# Mutating a minibinder against a Pseudonocardia polyketide cyclase/dehydrase

The target is a polyketide cyclase/dehydrase from an unclassified Pseudonocardia, possibly just one domain of it: MTELYASAMLDHDVDRVWAVVRDFHGLALWQPAVAASAMGAPAAGRAVRVLTMADGATVVESLAALDDSDRSLVYEIVTSPYPVQHYRGRLELRPVTSIGATFIGWSIVVNAHPDDATDLIESLRQGILHRGLRGLAAHLDASTGSSDLSSKKTS

The starting binder is an 88-residue miniprotein: MSRFERFKEEAEKIAKHYGKNVEIFSFPSSLFVFVGDKAVEIYFQKDGVLFNVYADVESPEDLIGEIVESEEVTEEEALEKLREILSQ

Folding the sequences together gives this model.
């Protein structure tokens, strides 16, 4: 069992960042590793997303927890063509009022077959965590520009 | 005293010793120490820490930097690594 962790401080209001992150089915809007996300049938009372990855793979994930007051989200892989036996991700946000920023922490707990573990762990760290956090920042920056344009609408 | 408070106190003591200005931020599972153009993140695990170093950090409020070092170490090793960074 391996635990991966990455974080960022984003120059955006925490409620704005949370509105993007909490949208379970909107992952493809900001995570470049994901080409598309479709709503799957709920399983055991949990929301399910069917992801088409940028490399063409299909990954199915379930929403294990969503806590708006704690601004945290937990998800798990249901099925995956990647060599993982267990995968649980958690995102959490905190306002950093002293500098006007938002902290986001992203942890992944994963079991991988030992022969694949080193390459998979680095792929997850770089291709999911870091790439995802950069994608989130880019999406928020673009939405800020869109928000400026939206402020031009009347009534 | 929590391991967060002990680590924060030692980090501040080391920074004062080397005449460095640092900003320290505490989160549920981690500490950030900002110094110069670097950020050090100490992510606390059950029996050790994940020690992350970010380079080319322009400001704390816009930290999306690349990790240039990431290592699982003991808390004492993390303090030694932090001391090395702050002594530069």
């Amino acid at each position: 069992m391996t635990e991966l962790y990455a974080s960022a401080m984003l120059d955006h209001d925490v409620d704005r960042v949370w509105a993007v992150v909490r949208d379970f089915h909107g992952l493809a809007l900001w995570q470049p590793a994901v080409a598309a996300s479709a709503m799957g049938a709920p399983a055991a009372g949990r929301a399910v997303r069917v992801l088409t990855m940028a490399d063409g793979a299909t990954v199915v994930e379930s929403l294990a927890a969503l806590d708006d007051s704690d601004r945290s989200l937990v998800y798990e892989i249901v099925t995956s063509p990647y060599p993982v036996q267990h995968y649980r991700g958690r995102l959490e946000l905190r306002p950093v009022t002293s500098i006007g920023a938002t902290f986001i922490g992203w942890s992944i707990v994963v079991n991988a077959h030992p022969d694949d573990a080193t390459d998979l762990i680095e792929s997850l760290r770089q291709g999911i965590l870091h790439r995802g956090l950069r994608g989130l920042a880019a999406h928020l920056d673009a939405s800020t520009g869109s928000s400026d344009l939206s402020s031009k609408k009347t009534s | 005293m929590s391991r967060f408070e002990r680590f924060k106190e030692e980090a501040e003591k080391i920074a004062k010793h080397y005449g460095k200005n640092v900003e320290i931020f505490s989160f549920p599972s981690s500490l950030f120490v900002f110094v110069g153009d670097k950020a050090v993140e100490i992510y606390f695990q059950k029996d050790g820490v994940l020690f992350n170093v970010y380079a080319d950090v322009e400001s704390p409020e816009d930290l999306i930097g690349e990790i240039v070092e990431s290592e699982e170490v003991t808390e004492e090793e993390a303090l030694e690594k932090l001391r090395e960074i702050l002594s530069q």

The site centers on a target strand running through E3, Y5, S7 and M9 toward D11. Beside it are R94 and the hydrophobic V96, I99 and F103, along with a helix carrying H130, R134 and A137. The binder lays its sheet against the strands, while a loop around position 63 follows the strand edge and reaches the helix.

All structures and binding effects here are computed predictions, not lab measurements. Each design is built from and compared with the best so far, which I'll call the reference. Mutations are always on the binder.

## Y43Q and E61Q

The predicted effect of Y43Q with E61Q is strongly unfavorable for binding. In the reference, Y43 hydrogen-bonds to target E3 and lies against E3 and Y5. E61 rests on target D11 and I99 and pairs its backbone with D11.

The variant has no reliable binding pose, so its contacts can't be read. Glutamine can still pair through its backbone, which makes the lost ring at 43 my first suspect, though the two changes can't be separated.

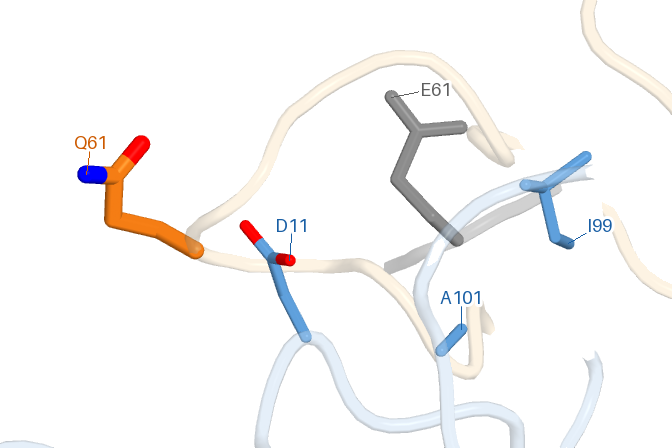
E61Q near target D11, I99 and A101, with the variant overlaid on the reference pose; old side chains are gray, new ones orange and target residues blue. Each close-up shows one of several predicted models, with close polar atoms joined by dashes; the text goes by what most predictions agree on, which may be fewer bonds.

## Q45L, P60A and E72A

Introduced into the reference, Q45L, P60A and E72A produce a large predicted loss in binding. Q45 and E72 only graze target E3, and P60 brushes M9 and I99. The model can't place the variant with confidence, and such light contacts don't explain why. Losing proline could loosen the loop, but that is a guess.

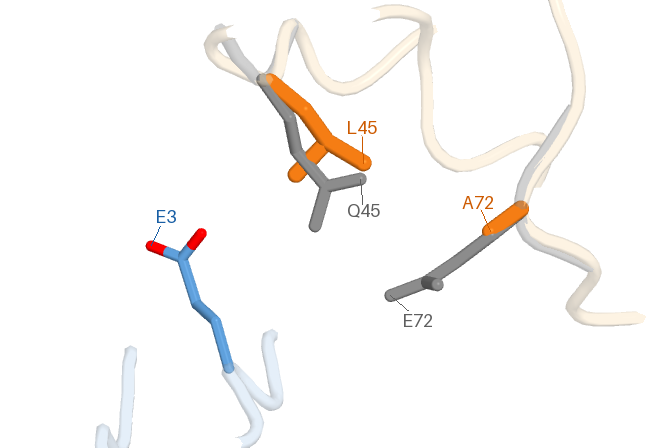
Q45L and E72A beside target E3, with the variant superimposed on the reference pose.

## F32W, E61S and I64V

F32W, E61S and I64V versus the reference: the predicted advantage goes to the variant. F32 sat against target M9 and F103. W32 keeps M9, gives up F103, and both touches and hydrogen-bonds to S7, a bond phenylalanine's ring cannot donate.

In the loop, S61 loses the backbone pairing with target D11, and V64 no longer holds the contacts I64 made with L10, R134 and A137. Binder L63 picks up R134 instead. The new hydrogen bond may help, as may removing a negative charge next to D11, but neither is tested alone. All three mutations carry forward.

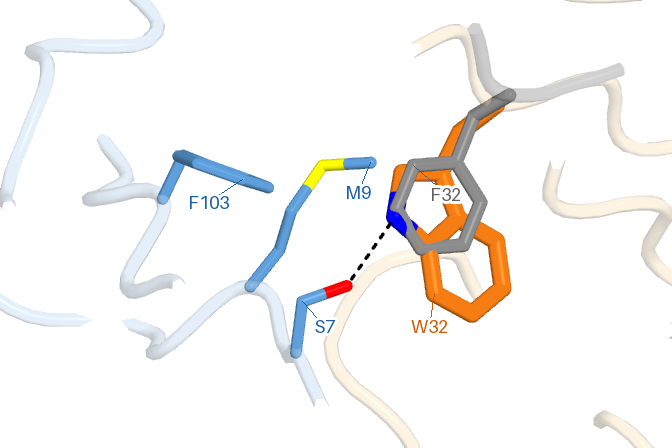
F32W with target S7, M9 and F103.

## F25I and P28Y

With F25I and P28Y on the binder, predicted binding is sharply down. Strand residue F25 covers target M9, V96 and I99, and P28, in the following loop, leans on R94. No trustworthy pose emerges for the variant. Isoleucine may cover that hydrophobic patch less well than a flat ring, and tyrosine gives up proline's backbone constraint. The reference stays.

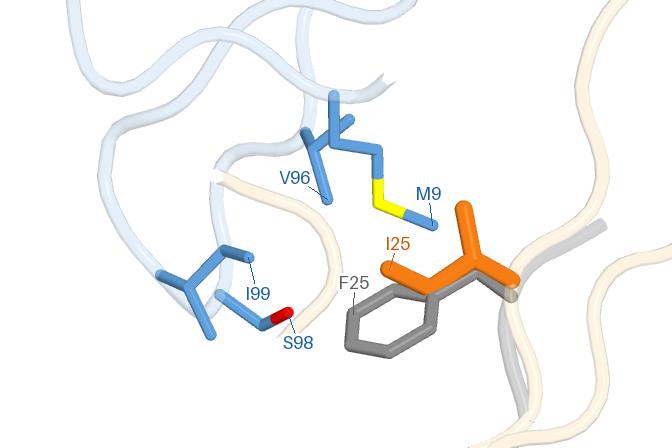
F25I among target M9, V96, S98 and I99, with the variant overlaid on the reference pose.

## F27L, E41K and L63M

With F27L, E41K and L63M in place, the binder is expected to bind much worse. In the reference, F27 sits on target M9, V96 and F103, while E41 lies against Y5 and hydrogen-bonds to S7. L63 contacts A8, L10 and R134, with a backbone hydrogen bond to R134.

The variant's placement is uncertain. Plausible costs are the smaller hydrophobic surface at 27 and the swap of a hydrogen-bond acceptor for a positively charged donor at 41.

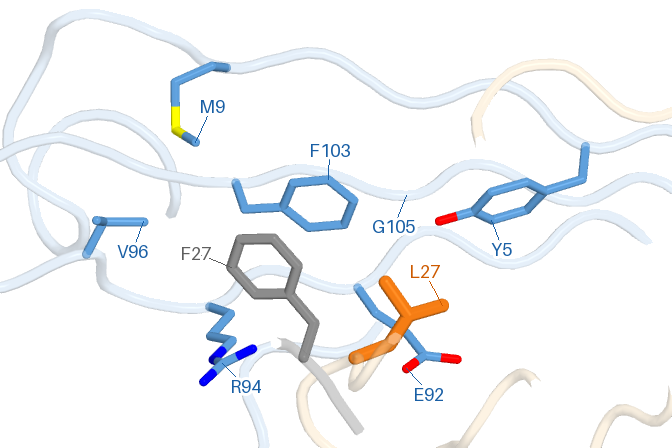
F27L amid target Y5, M9, E92, R94, V96, F103 and G105.

## P28R, E41D and Y43F

Here we try P28R, E41D and Y43F, and modelled binding is greatly diminished. There is no dependable pose to inspect, but each mutation threatens a contact. Arginine puts a positive charge where P28 touched target R94. Aspartate may be too short to reach S7 as E41 does, and phenylalanine lacks the hydroxyl that Y43 offers E3.

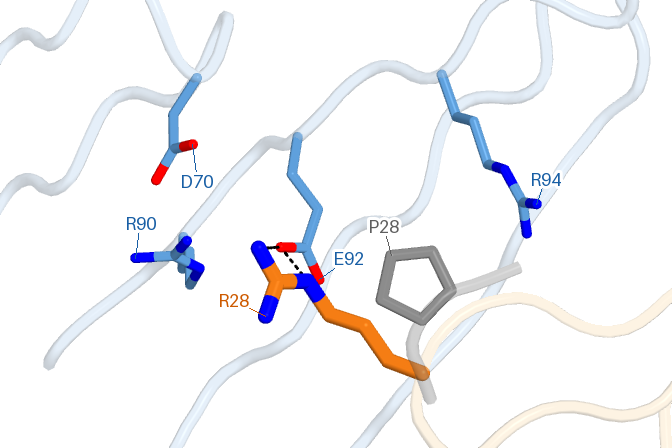
P28R near target D70, R90, E92 and R94.

## P28Q, W32F and Y43L

The computed effect of P28Q, W32F and Y43L is heavily unfavorable, and the model settles on no convincing complex. The design alters the residue against target R94, removes the tryptophan's hydrogen bond to S7, and takes away the tyrosine serving E3 and Y5. Since phenylalanine already occupied 32 in the starting complex, I suspect the other two more.

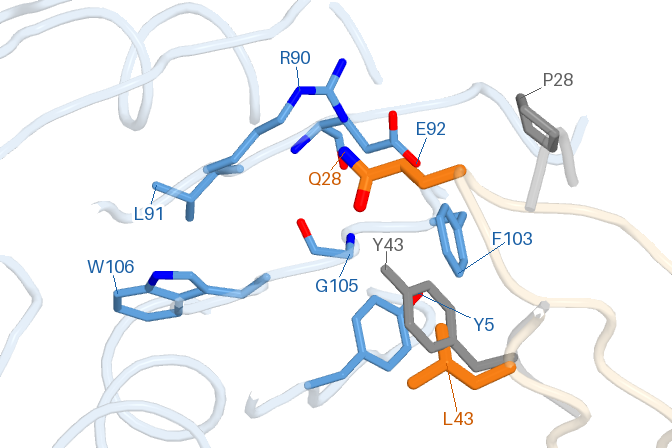
P28Q and Y43L with target Y5, R90, L91, E92, F103, G105 and W106, the variant superimposed on the reference pose.

## F25V, E41Y and S61Y

Added to the reference, F25V, E41Y and S61Y produce a steep drop in predicted binding, without a credible pose. Valine is probably too small to span target M9, V96 and I99 as F25 does. The tyrosines add bulk where E41 bonds to S7 and where S61 only skims M9, L10 and D11, so crowding is also possible.

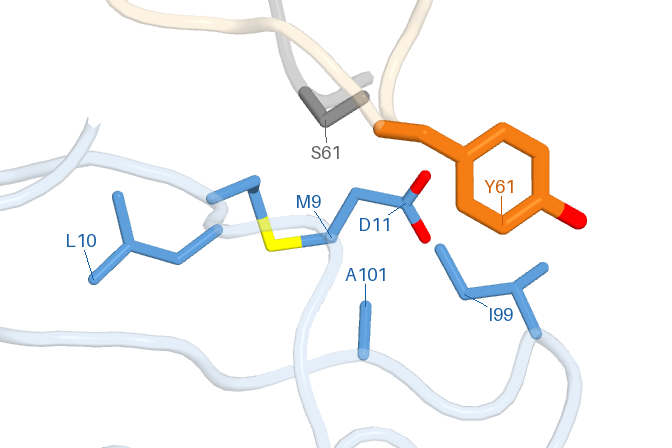
S61Y beside target M9, L10, D11, I99 and A101.

## W32F and L63I

W32F and L63I against the reference: the variant comes out ahead in predicted binding. Restoring F32 loses the hydrogen bond to target S7, but the ring still touches S7 and M9 and regains F103. I63 lies against A8 and M9, whereas L63 reached A8, L10 and R134.

So the tryptophan's hydrogen bond looks dispensable. Isoleucine favors an extended backbone and may suit a loop running along a strand edge, though the credit can't be divided. This design becomes the reference.

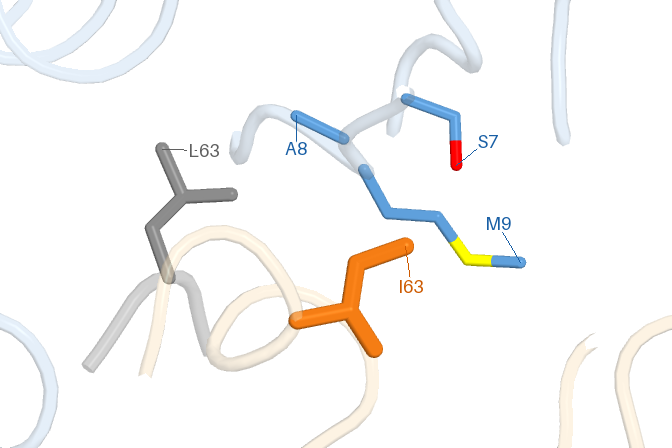
L63I with target S7, A8 and M9, the old binder laid onto the new pose.

## F27M and Y43M

F27M and Y43M send predicted binding far below the reference. F27 is nestled among target M9, R94, V96 and F103, and Y43 still engages E3 and Y5. Two rigid rings become flexible chains, and the variant can't be positioned reliably. Methionine is hydrophobic too, so shape may be what matters at one or both sites.

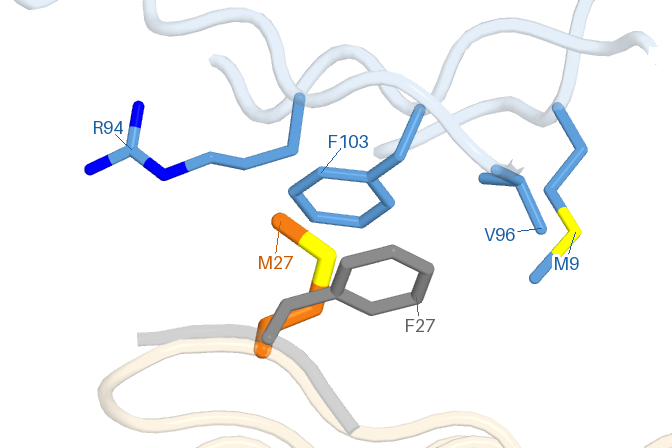
F27M by target M9, R94, V96 and F103, with the variant overlaid on the reference pose.

## F27W and E58K

Carrying F27W and E58K, the binder is predicted to bind much more weakly, and its pose is unresolved. Tryptophan may be too large for the space F27 fills against target M9, R94, V96 and F103. Loop residue E58 has no persistent target contact, although reversing its charge could act indirectly.

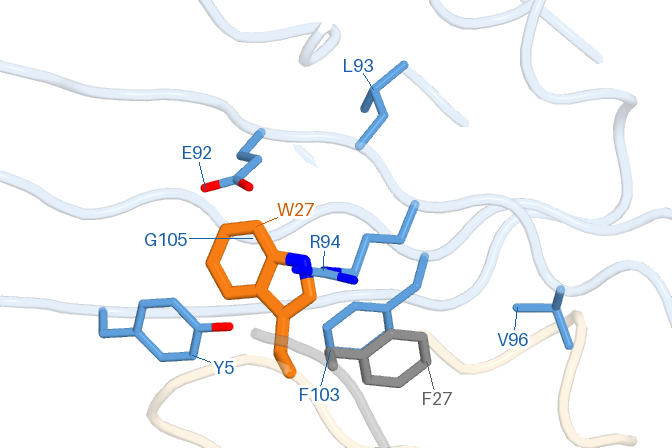
F27W with target Y5, E92, L93, R94, V96, F103 and G105.

## F25E, S26A and L86I

This design combines F25E, S26A and L86I, and computed binding is severely reduced. E25 keeps none of F25's contacts with target M9, V96 and I99, and binder F27 slips off R94. Strand position 26 and helix position 86 make no lasting target contact before or after. The likeliest cause is therefore a carboxylate replacing a ring on a greasy surface.

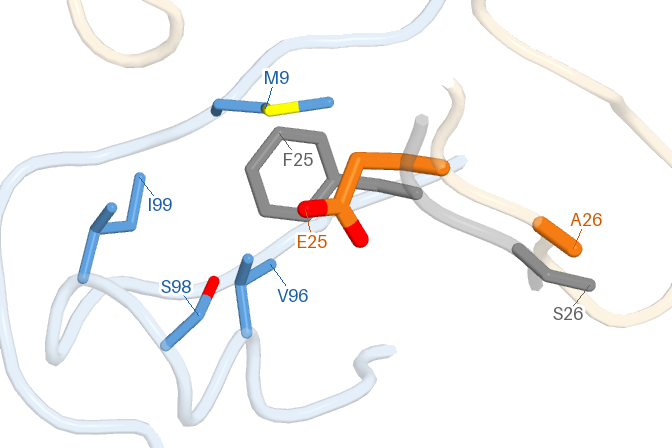
F25E and S26A, shown with target M9, V96, S98 and I99.

## F25Y and Y43M

The predicted effect of F25Y with Y43M is roughly neutral. Y25 covers target M9, V96 and I99 just as F25 did. M43 keeps Y5 but loses E3, hydrogen bond included. Elsewhere, binder F32 gains A8 and S61 hydrogen-bonds to D11, including backbone to backbone, while F34 leaves M9 and L50 leaves Y5.

Gains and losses may be cancelling. Still, Y43M is tolerated here, which points toward F27M as the larger problem in the earlier pair. Neither mutation is kept.

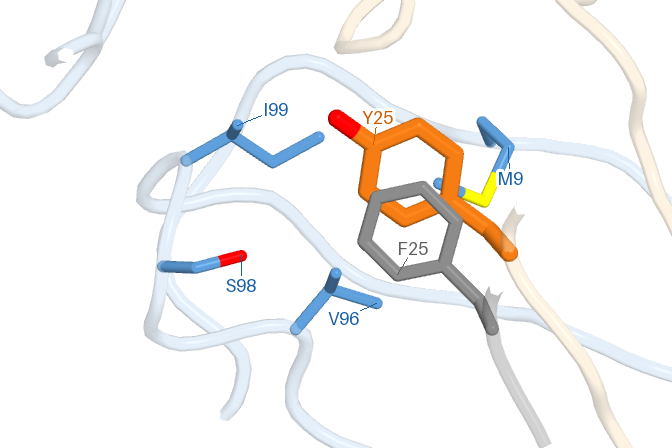
F25Y against target M9, V96, S98 and I99.

## Q45F and D62N

Introducing Q45F and D62N produces a large gain in predicted binding. In the reference, loop residue Q45 hydrogen-bonds to target E3, while in the variant F45 lies against both E3 and Y5. D62 only brushed target S151, and N62 lightly touches M9 and D11.

Binder F32 also gains A8, E41 adds a hydrogen bond to the S7 backbone, and S61 pairs its backbone with D11, although F34 loses M9. The new ring plausibly buries more surface around Y5, and neutralizing 62 may ease repulsion from D11. Both mutations enter the reference, with their separate contributions unknown.

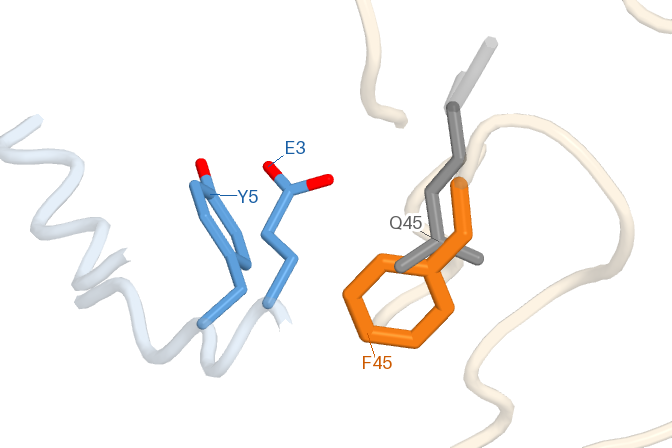
Q45F next to target E3 and Y5.

## F25E and S30A

F25E and S30A versus the reference: the prediction favors the reference by a wide margin. S30 makes only glancing contact with target Y5 and F103, whereas F25 covers M9, V96 and I99. This variant yields no reliable pose, but the result agrees with the other F25E design in suggesting that this patch is a poor place for a negative charge.

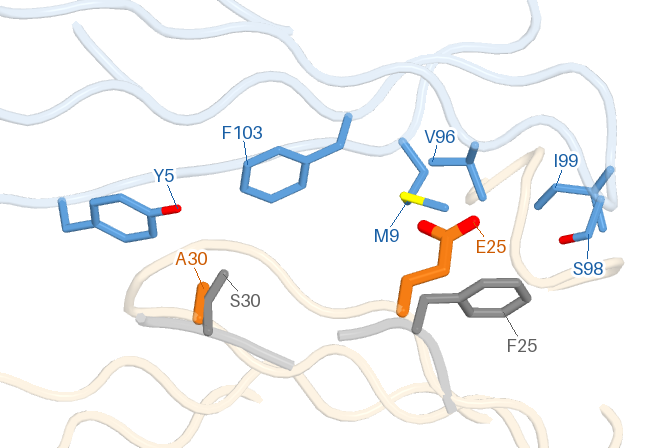
F25E and S30A with target Y5, M9, V96, S98, I99 and F103, the variant superimposed on the reference pose.

## The resulting design

The best design overall carries Q45F, E61S, D62N, L63I and I64V: MSRFERFKEEAEKIAKHYGKNVEIFSFPSSLFVFVGDKAVEIYFFKDGVLFNVYADVESPSNIVGEIVESEEVTEEEALEKLREILSQ

It is predicted to bind far better than the start, and its modelled interface is confident.

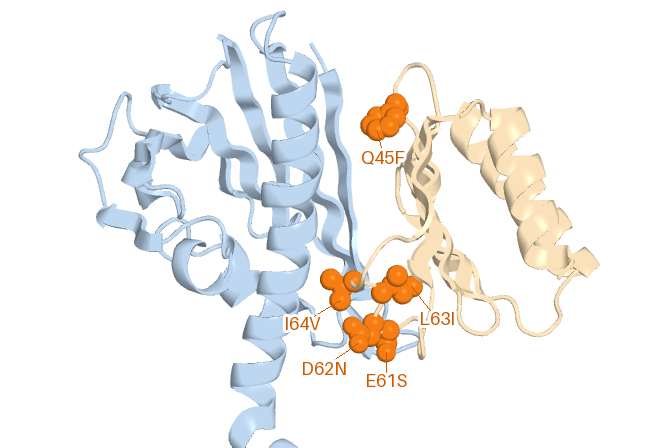
The whole final complex, with the target pale blue, the binder pale orange and side chains that differ from the start as orange spheres.

## What this target wants

The predictions favor aromatic cover for the target's M9, V96, I99 and F103. That means phenylalanine or tyrosine at binder position 25, phenylalanine at 27, and phenylalanine at 32, where tryptophan is also accommodated. P28 rests against target R94.

Along the target strand, they favor binder E41 hydrogen-bonding to S7, with Y43 and F45 against E3 and Y5. Y43 also hydrogen-bonds to E3, though methionine there is tolerated alongside Y25. In the loop, S61 and I63 pair their backbones with target D11 and M9, and the preferred design has uncharged residues at 61 and 62. Binder P60 touches I99, while the hydrophobic V64 and I67 meet the target helix, V64 at L133, R134 and A137, and I67 at H130.

The predictions argue against glutamate or smaller aliphatic residues at 25, and against replacing F27, P28 or E41. Every such change came with other mutations, so treat these as patterns rather than isolated effects.